Target, bacterial YjcQ protein: MDNFKIIYKILKSLEKNMGNEEFEIESISAQQLKISYEQWEQLLIMLYDAGYITGIVASQDMEEKFKHIIEPINPSITLRGMEYLASNSFMAKAREVLKMVGDII

Starting antibody Fv, with VH and VL each numbered sequentially: VH: QVQLQQSGPELVRPGVSVKISCKGSGYSFTNSFVHWVKQSHAKSLEWIGVFNTMSGRINYNQKFKGRATMTVDKSSSTAYMELARLTSEDSAIYYCARGDGGRRSLPNMQYWGQGTSVTVSS VL: DIVLTQSPASLAVSLGQRATISCRASESLQNGIDILLNWFQQKPGQPPKLLISAASTLASGVPARFIGSGSGTDFSLNIHPVEEDDTAMYFCQQIAHATRTFGGGTKLEIK

Computed backbone of the complex, before any changes:
């Protein structure tokens, strides 16, 4: 479970489905990515905070130690996210590993 | 077609509990946020809370926290909301609601149950 | 909690005329480019029905004479031309906070 491979899959899927009204969030769900819901949630929040995606809302009640996503969950990649996907060395490594094992594109 | 079928009307005495069911059909067996909403005789709408079936996390409106208990039985596609220590102020219509989850730009709370009338009388 | 204040509480509008309902939020409902405000219609004896999401996006099957607008804290729902079937309660709802809230409702009657 490499977080950068998961980030690559999320960002690449959103890029490929830019403007696709038929896109289903289930295709990049925690279950499809084979990670816990909590990990998936935190990764989406980090991508949002970094400015790489929009379309999520996070909230933290006073009793909670982490932010949690509330509905709706409708992420979209930003221009900054596309730049990160295209030029970041961790994204390049993630792509090469996923290509080698036949797990993308 | 998505349908939410709620349990029938309840006439109860003060101080008891009521448990309302909401059975879903016609939608994917995966992922939903199930909401509960109270509508009083003044027609105002009050959000009670939401059950995230993916994580099991529940968010309650603070007004109902400690009295409302929301559960889900995934095998029967049925959500439940139990409200304890009822008073006359709890006499209302209670709705369950959900979105058409998974599709981009679909709003939450697009599908509503028919409502369950709860009357608390002495 | 985010308070939503609707006005007017009720109005009566002649058939074919314009109805305008406002909703003011105690906090901004803007989350980046997203606007986290919905409108519901509720006819007597029925559950609420979603009309508009994201302040201005029509829900499936909703006629174009329903027009939502606004941003930040100030929102409106315009109905033009008003039809007899529009007799209902109308509610705004915010989803910008973990605790969702509704406006107090506006009753629309057609003469």
């Amino acid at each position: 479970m490499d977080n950068f491979k998961i980030i690559y899959k999320i960002l690449k899927s959103l890029e490929k489905n830019m403007g696709n009204e038929e896109f289903e969030i289930e295709s990049i769900s925690a279950q499809q990515l084979k990670i816990s819901y909590e990990q998936w949630e935190q990764l989406l929040i980090m991508l949002y905070d970094a400015g790489y995606i929009t379309g999520i809302v996070a909230s933290q009640d006073m009793e909670e130690k982490f932010k949690h996503i509330i509905e709706p969950i409708n992420p979209s990649i930003t221009l900054r996210g596309m730049e990160y996907l295209a030029s970041n060395s961790f994204m390049a490594k993630a792509r090469e590993v996923l290509k080698m094992v036949g797990d993308i594109i | 077609q998505v349908q939410l079928q709620q349990s029938g009307p309840e006439l109860v005495r003060p101080g008891v509990s009521v448990k309302i069911s909401c059975k879903g059909s016609g939608y994917s067996f995966t992922n939903s946020f199930v909401h509960w909403v109270k509508q009083s005789h003044a027609k105002s709408l009050e959000w009670i809370g939401v059950f995230n079936t993916m994580s099991g996390r529940i968010n309650y409106n603070q007004k109902f926290k400690g009295r409302a208990t929301m559960t889900v039985d995934k095998s029967s596609s049925t959500a439940y909301m139990e409200l304890a220590r009822l008073t006359s102020e709890d006499s209302a219509i209670y709705y369950c609601a959900r979105g058409d989850g998974g599709r981009r730009s679909l709003p939450n709370m697009q599908y509503w149950g028919q409502g369950t009338s709860v009357t608390v009388s002495s | 909690d985010i308070v939503l204040t609707q006005s007017p509480a009720s109005l009566a509008v002649s058939l074919g005329q314009r109805a305008t309902i406002s909703c003011r939020a105690s906090e901004s409902l803007q989350n980046g480019i997203d606007i986290l405000l919905n409108w519901f219609q509720q006819k007597p004896g029925q559950p609420p029905k979603l009309l508009i999401s994201a302040a201005s996006t029509l829900a499936s099957g909703v006629p174009a004479r329903f027009i939502g607008s606004g941003s930040g804290t100030d929102f409106s729902l315009n109905i033009h031309p008003v039809e007899e079937d529009d007799t209902a309660m109308y509610f705004c709802q915010q989803i910008a906070h973990a605790t969702r809230t509704f406006g107090g409702g506006t009753k629309l009657e057609i003469k």

All structures and binding effects described here were predicted by computation, and none was measured.

## Design 1

The bottom line on VH F33L/S55M/R57N/R104L was much poorer predicted binding than the starting design, which served as the first parent. In the parent, VH F33 lay against target E71 and VH S55 against target Y37. VH R57 paired with target E64 and hydrogen-bonded to H68, while VH R104 hydrogen-bonded to target S76 and the P75 backbone. The variant could not be placed reliably. Losing an aromatic ring and two arginines against this acidic surface may have been too much at once.

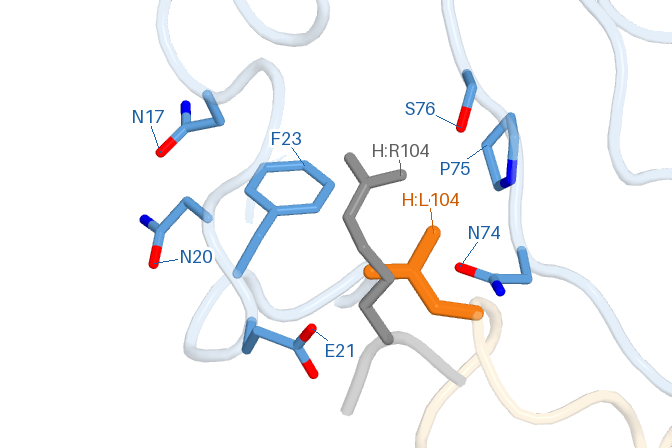
VH R104L overlaid on the parent's pose near target N74, P75 and S76, with the old side chain gray, the new one orange and target residues blue. In every panel, a dashed line is a polar contact in that particular model; only those that persist from model to model count as bonds in the text.

## Design 2

Relative to the parent, VH N31D/F33D was predicted to bind worse. In CDR-H1, N31 had hydrogen-bonded to target E26, whereas D31 found no lasting partner. VH D33 still lay against target E71 and hydrogen-bonded to its backbone. The pose shifted, giving VH K65 and R103 salt bridges to target D61 and E24, respectively, but costing VH R104 its bonds to target P75 and S76. Placing aspartates near target glutamates plausibly introduced repulsion.

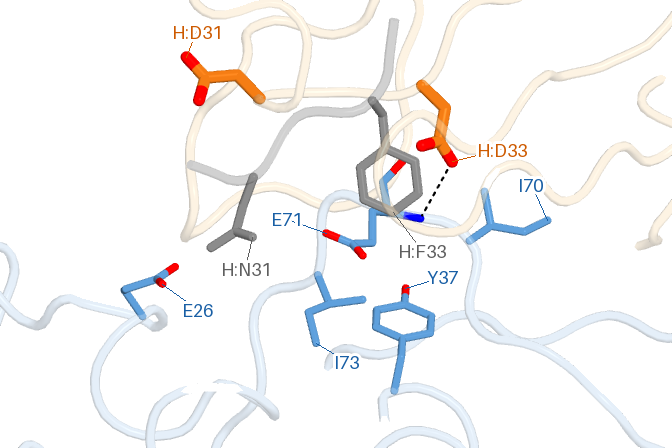
VH N31D/F33D with target E26, Y37, I70 and E71.

## Design 3

VL N31R/A96L appeared highly detrimental to predicted binding. VL N31, in CDR-L1, had hydrogen-bonded to target Y48 and the I56 backbone, while VL A96, in CDR-L3, only grazed target I70. No dependable pose emerged. Both swaps added bulk, and arginine may have been too long to reproduce the asparagine's bonds.

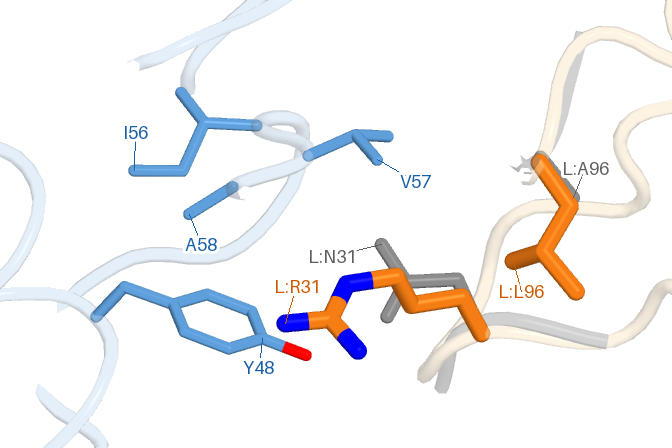
VL N31R/A96L overlaid on the parent's pose near target Y48, I56 and V57.

## Design 4

With VH G99S/R103K and VL N31R/A96L, the binder's modelled hold on the target loosened. VL R31 traded the asparagine's bonds for one to the target A58 backbone, and VL D34 picked up target Y48. VL L96 made only glancing contact. In CDR-H3, S99 hydrogen-bonded to target E71 and rested on P72, where glycine had done little, and K103 stayed as peripheral as the arginine. The loss was smaller than with the VL pair alone, so the VH swaps together seemed to compensate in part.

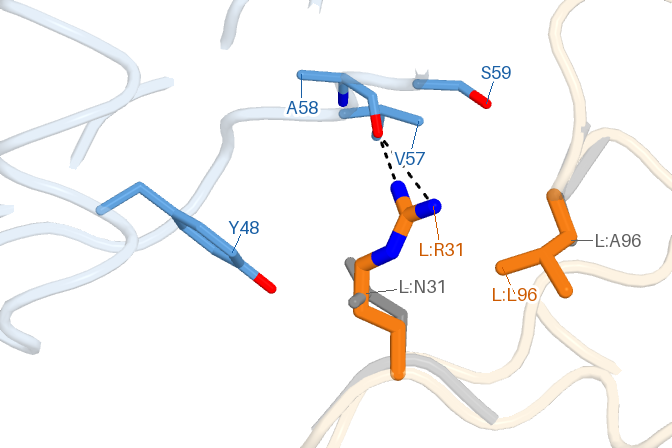
VL N31R/A96L near target Y48, V57 and A58, with the parent overlaid on the new pose.

## Design 5

The predicted verdict on VH G101L/M109R was a gain, and this design became the parent. Both positions lay in CDR-H3, and neither had made steady contact. VH L101 now packed against target P72, while R109 stayed off the target. VH F33 added contact with target I69, and VH R103 settled against target E22 and E24, although VH R104 lost its bond to S76. Leucine covering the nonpolar proline ring was a plausible source of the gain, but an indirect effect of R109 could not be excluded.

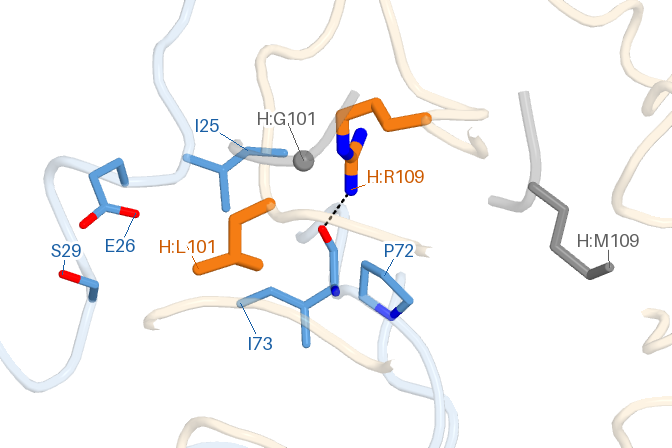
VH G101L/M109R with target I25, E26, P72 and I73.

## Design 6

For VH F33I with VL R100N, the bottom line was far poorer predicted binding. VH F33 had covered the target loop from I69 to P72, and the smaller isoleucine no longer reached I69. VL R100, in CDR-L3, had formed a salt bridge with target E71, packed on I70 and hydrogen-bonded to its backbone. The short, neutral asparagine merely brushed E71. VH H35 gained bonds to target I70 and E71, but these apparently could not make up for weakening both chains' grip on that loop.

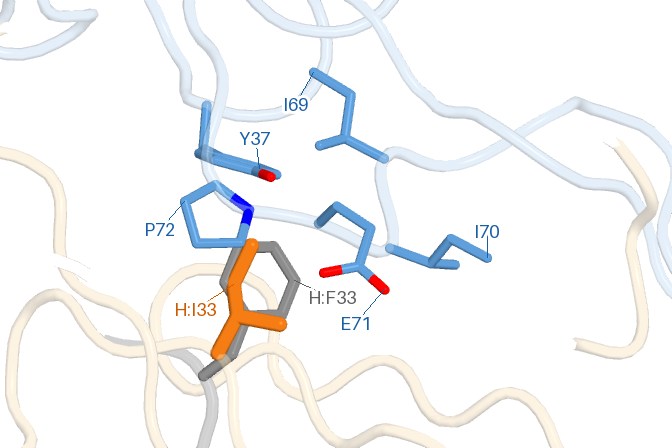
VH F33I with the target loop from I69 to P72.

## Design 7

Compared with the parent, VH F33L/R57T/R104V/S105G was expected to bind far worse. Besides the ring at VH 33, it removed VH R57's contact with target H68 and altered the CDR-H3 tip. There, R104 had packed on target E21 and F23 and bonded to the backbones of N17, F23 and P75, while S105 had bonded to the E21 backbone. No trustworthy pose was found. Valine could not supply arginine's side-chain hydrogen bonds, and glycine may have made the loop too flexible.

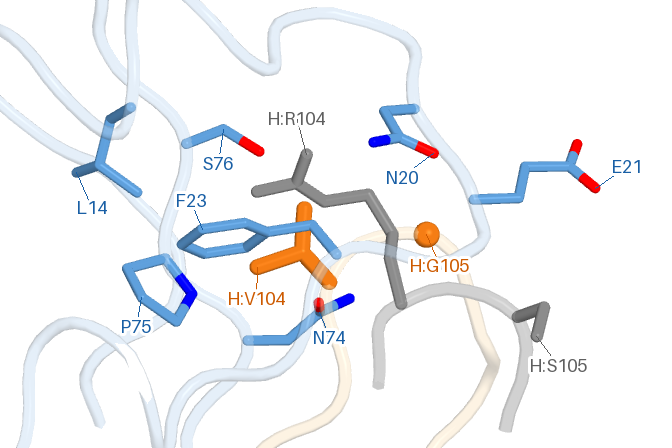
VH R104V/S105G with target E21, F23, N74 and P75.

## Design 8

VH M54K/R57T/R104Q/S105H looked severely damaging to predicted binding. It kept VH F33 but again replaced the residues contacting target H68, E21 and F23. It also put a charge at VH 54 in CDR-H2, where methionine had lain against the ring of target Y37. The model gave no credible placement, so the loss could not be traced to one swap. Keeping polar side chains at the CDR-H3 tip was not enough in this combination.

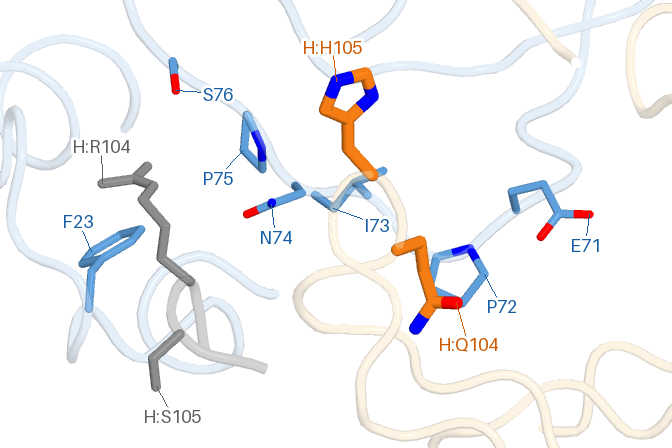
VH R104Q/S105H overlaid on the parent's pose near target F23, N74 and P75.

## Design 9

With VH L101K/R104K, the predicted hold on the target loosened sharply. VH K101 only skimmed target P72, on which leucine had packed. VH K104 kept the positive charge but lost the arginine's hydrogen bonds and packing, sitting loosely beside target E21 to E24. VH N31 also let go of target E26, and VH R103 of E22. The design carried more positive charge toward an acidic surface, so side-chain shape and hydrogen bonding seemed to matter more here than charge alone.

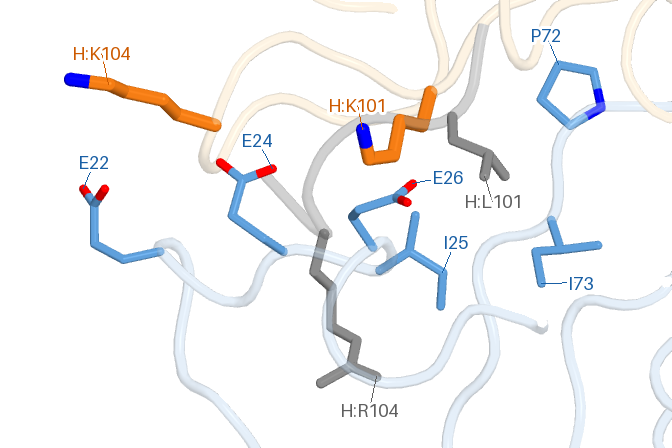
VH L101K/R104K near target E22, E24, I25 and P72, with the parent overlaid on the new pose.

## Design 10

VH F33E with VL A98T was judged a large loss in predicted binding. VH F33 had covered target I69 to P72, and the backbone of VL A98 had hydrogen-bonded to target S59. The variant had no reliable pose. Glutamate would have brought a like charge near target E71 while removing nonpolar cover, and the branched threonine may have crowded CDR-L3.

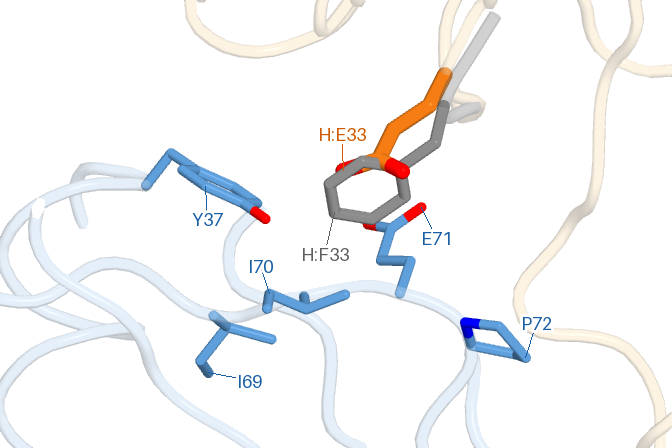
VH F33E with target I69, I70, E71 and P72.

## Design 11

VH M54W/N59Q with VL L36M/A98K came down to much poorer predicted binding. VH W54 kept target Y37 and reached W40, and VL M36 rested on target V57 as leucine had. However, VH Q59 lost the asparagine's hydrogen bonds to target D61 and E64. VL K98 lost the backbone bond to target S59 and only grazed D61, despite its opposite charge. VH G102's backbone bond to target I25 also disappeared. The added aromatic contact apparently did not offset these lost bonds.

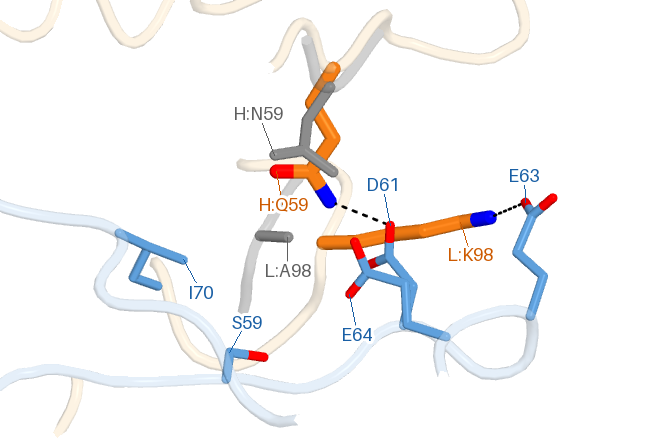
VH N59Q and VL A98K with target S59, D61 and E64.

## Design 12

Against the parent, VH F33V/S55Y/N59G with VL N31S was predicted to bind far worse. Valine shrank the side chain covering target I69 to P72, tyrosine added bulk beside target Y37, and glycine removed the amide that bonded to target D61 and E64. The backbone of VL N31 had bonded to target Y48. With no convincing pose for the variant, the individual effects remained unclear.

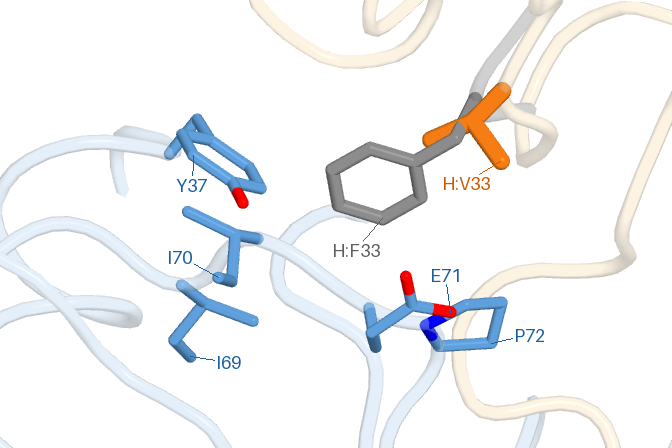
VH F33V overlaid on the parent's pose near target I69 to P72.

## Design 13

VH G99A/L106E with VL T57K/H97Q appeared beneficial to predicted binding, and this design became the parent. VH A99 packed on target P72, which glycine had only brushed. VH 106 and VL 57, in CDR-L2, made no steady contact before or after, and VL Q97 stayed in light contact with target S59 and I70, like the histidine. VH R104 gave up its bond to the target N17 backbone but gained N20 packing and a bond to S76. A snugger fit around P72 may have helped, though no swap was tested alone.

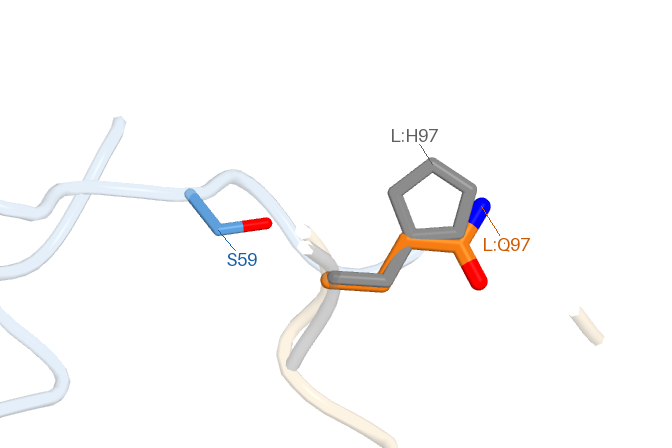
VL H97Q beside target S59.

## Design 14

With VH T30N/G56D, the modelled hold on the target was essentially unchanged, and the parent was kept. Neither position, in CDR-H1 and CDR-H2 respectively, made steady contact before or after. The added negative charge was presumably tolerated because it sat away from the target's carboxylates.

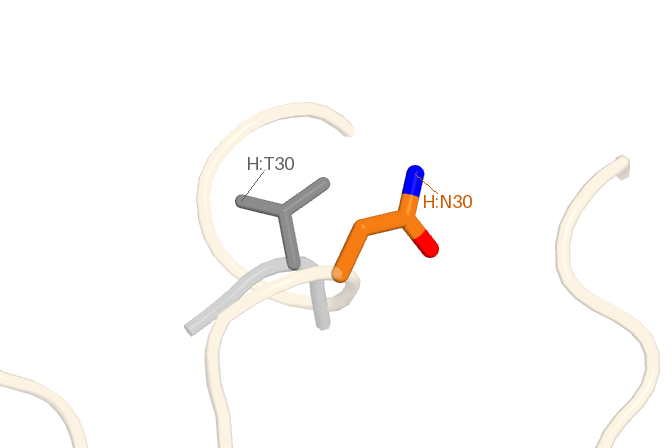
VH T30N, with no target residue near enough to be drawn.

## Design 15

The computed verdict on VH N31D/F33I/N59D/R103N was a large loss. VH D31 put a like charge close to target E26, and VH I33 kept only E71 of the loop that phenylalanine had covered. VH D59 lost the bonds to target D61 and E64, while VH N103 still touched target E24 but lost the salt bridge to E22. VH A99 and L101 both left target P72, the leucine moving to I25 and S29. Poorer charge matching and reduced packing probably both contributed.

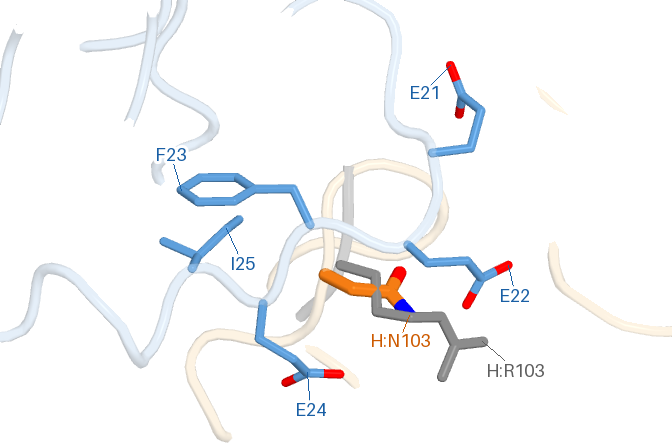
VH R103N with target E21 to I25.

## Design 16

The bottom line on VH R57S/R103L/R104K with VL R100H was poorer predicted binding, in a shifted pose. VH L103 exchanged the salt bridge to target E22 for packing on I25, E26, S29 and W40, along with backbone bonds. VH K104 paired with target E26 but abandoned the arginine's site between N20 and S76. VH S57 bonded to target E64 instead of H68, and VL H100 kept only a hydrogen bond to target E71. VH N59 lost its bonds and VH L101 left target P72, so the new contacts seemingly cost more than they returned.

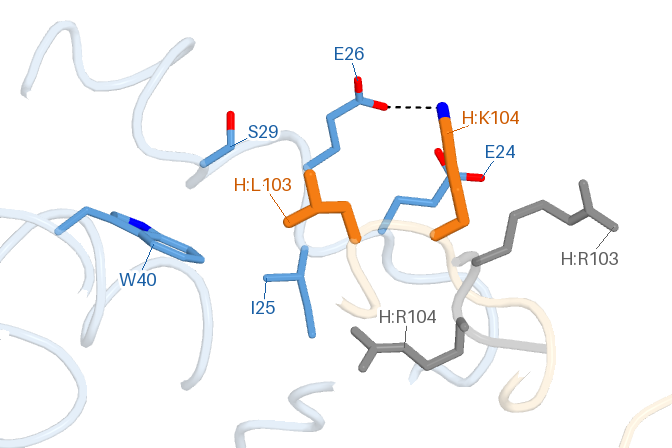
VH R103L/R104K near target I25, E26, S29 and W40, with the parent overlaid on the new pose.

## Design 17

Relative to the parent, VH R57Y/L101I was expected to bind about the same, and it was not carried forward. VH Y57 kept the packing on target H68, extended it to E64 and I70, and moved its hydrogen bond from H68 to E64. VH I101 retained target P72 and added I25. These gains may have been balanced by the loss of hydrogen bonds from VH N59 to target E64, VL A98 to target S59, and VL R100 to the target I70 backbone.

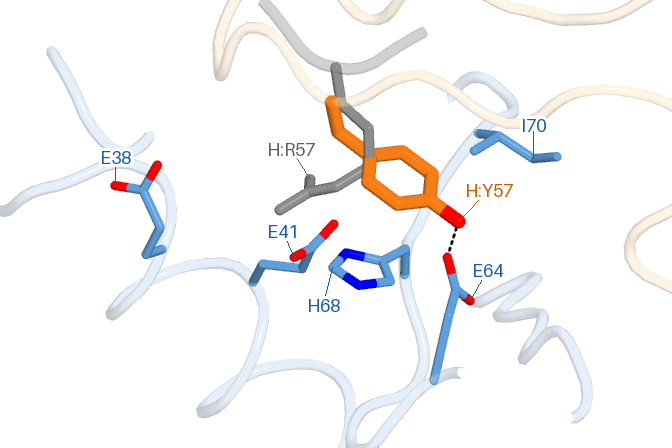
VH R57Y with target E64, H68 and I70.

## Final design

Design 13 was the best overall, carrying VH G99A/G101L/L106E/M109R and VL T57K/H97Q. Its modelled interface was confident, and it was predicted to bind far better than the start.

Final sequence: VH: QVQLQQSGPELVRPGVSVKISCKGSGYSFTNSFVHWVKQSHAKSLEWIGVFNTMSGRINYNQKFKGRATMTVDKSSSTAYMELARLTSEDSAIYYCARADLGRRSEPNRQYWGQGTSVTVSS VL: DIVLTQSPASLAVSLGQRATISCRASESLQNGIDILLNWFQQKPGQPPKLLISAASKLASGVPARFIGSGSGTDFSLNIHPVEEDDTAMYFCQQIAQATRTFGGGTKLEIK

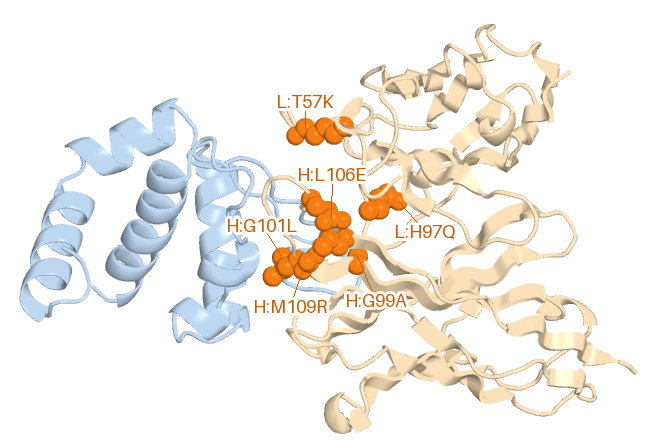
The final complex, with the target pale blue, the binder pale orange and side chains that differ from the start as orange spheres.

## What the predictions favored

Swaps always came in groups, so preferences at single positions were inferences. The predictions favored close coverage of the target loop from I69 to P72: an aromatic ring at VH 33, alanine at VH 99, leucine or isoleucine at VH 101, and arginine at VL 100 to pair with target E71. At the CDR-H3 tip, they favored R103 against target E22 and E24, R104 bridging the target's F23 region and N74 to S76, and a small S105 beside target E21. VH G102 added a backbone bond to target I25.

Around this core, the models preferred VH M54 and S55 on target Y37, arginine or tyrosine at VH 57 on target H68, and VH N59 for target D61 and E64. VH K65 paired with target E63. VL N31 and D34 held target Y48, VL L36 covered target V57, and a small VL A98 sat by target S59.

The predictions argued against acidic residues at VH 31, 33 and 59, which faced target carboxylates, and against lysine as a stand-in for VH R104 or L101. Every design that replaced VH F33, VH R104 or VL R100 fared worse. Both predicted gains left those residues in place and included a glycine-to-nonpolar swap that added packing on target P72.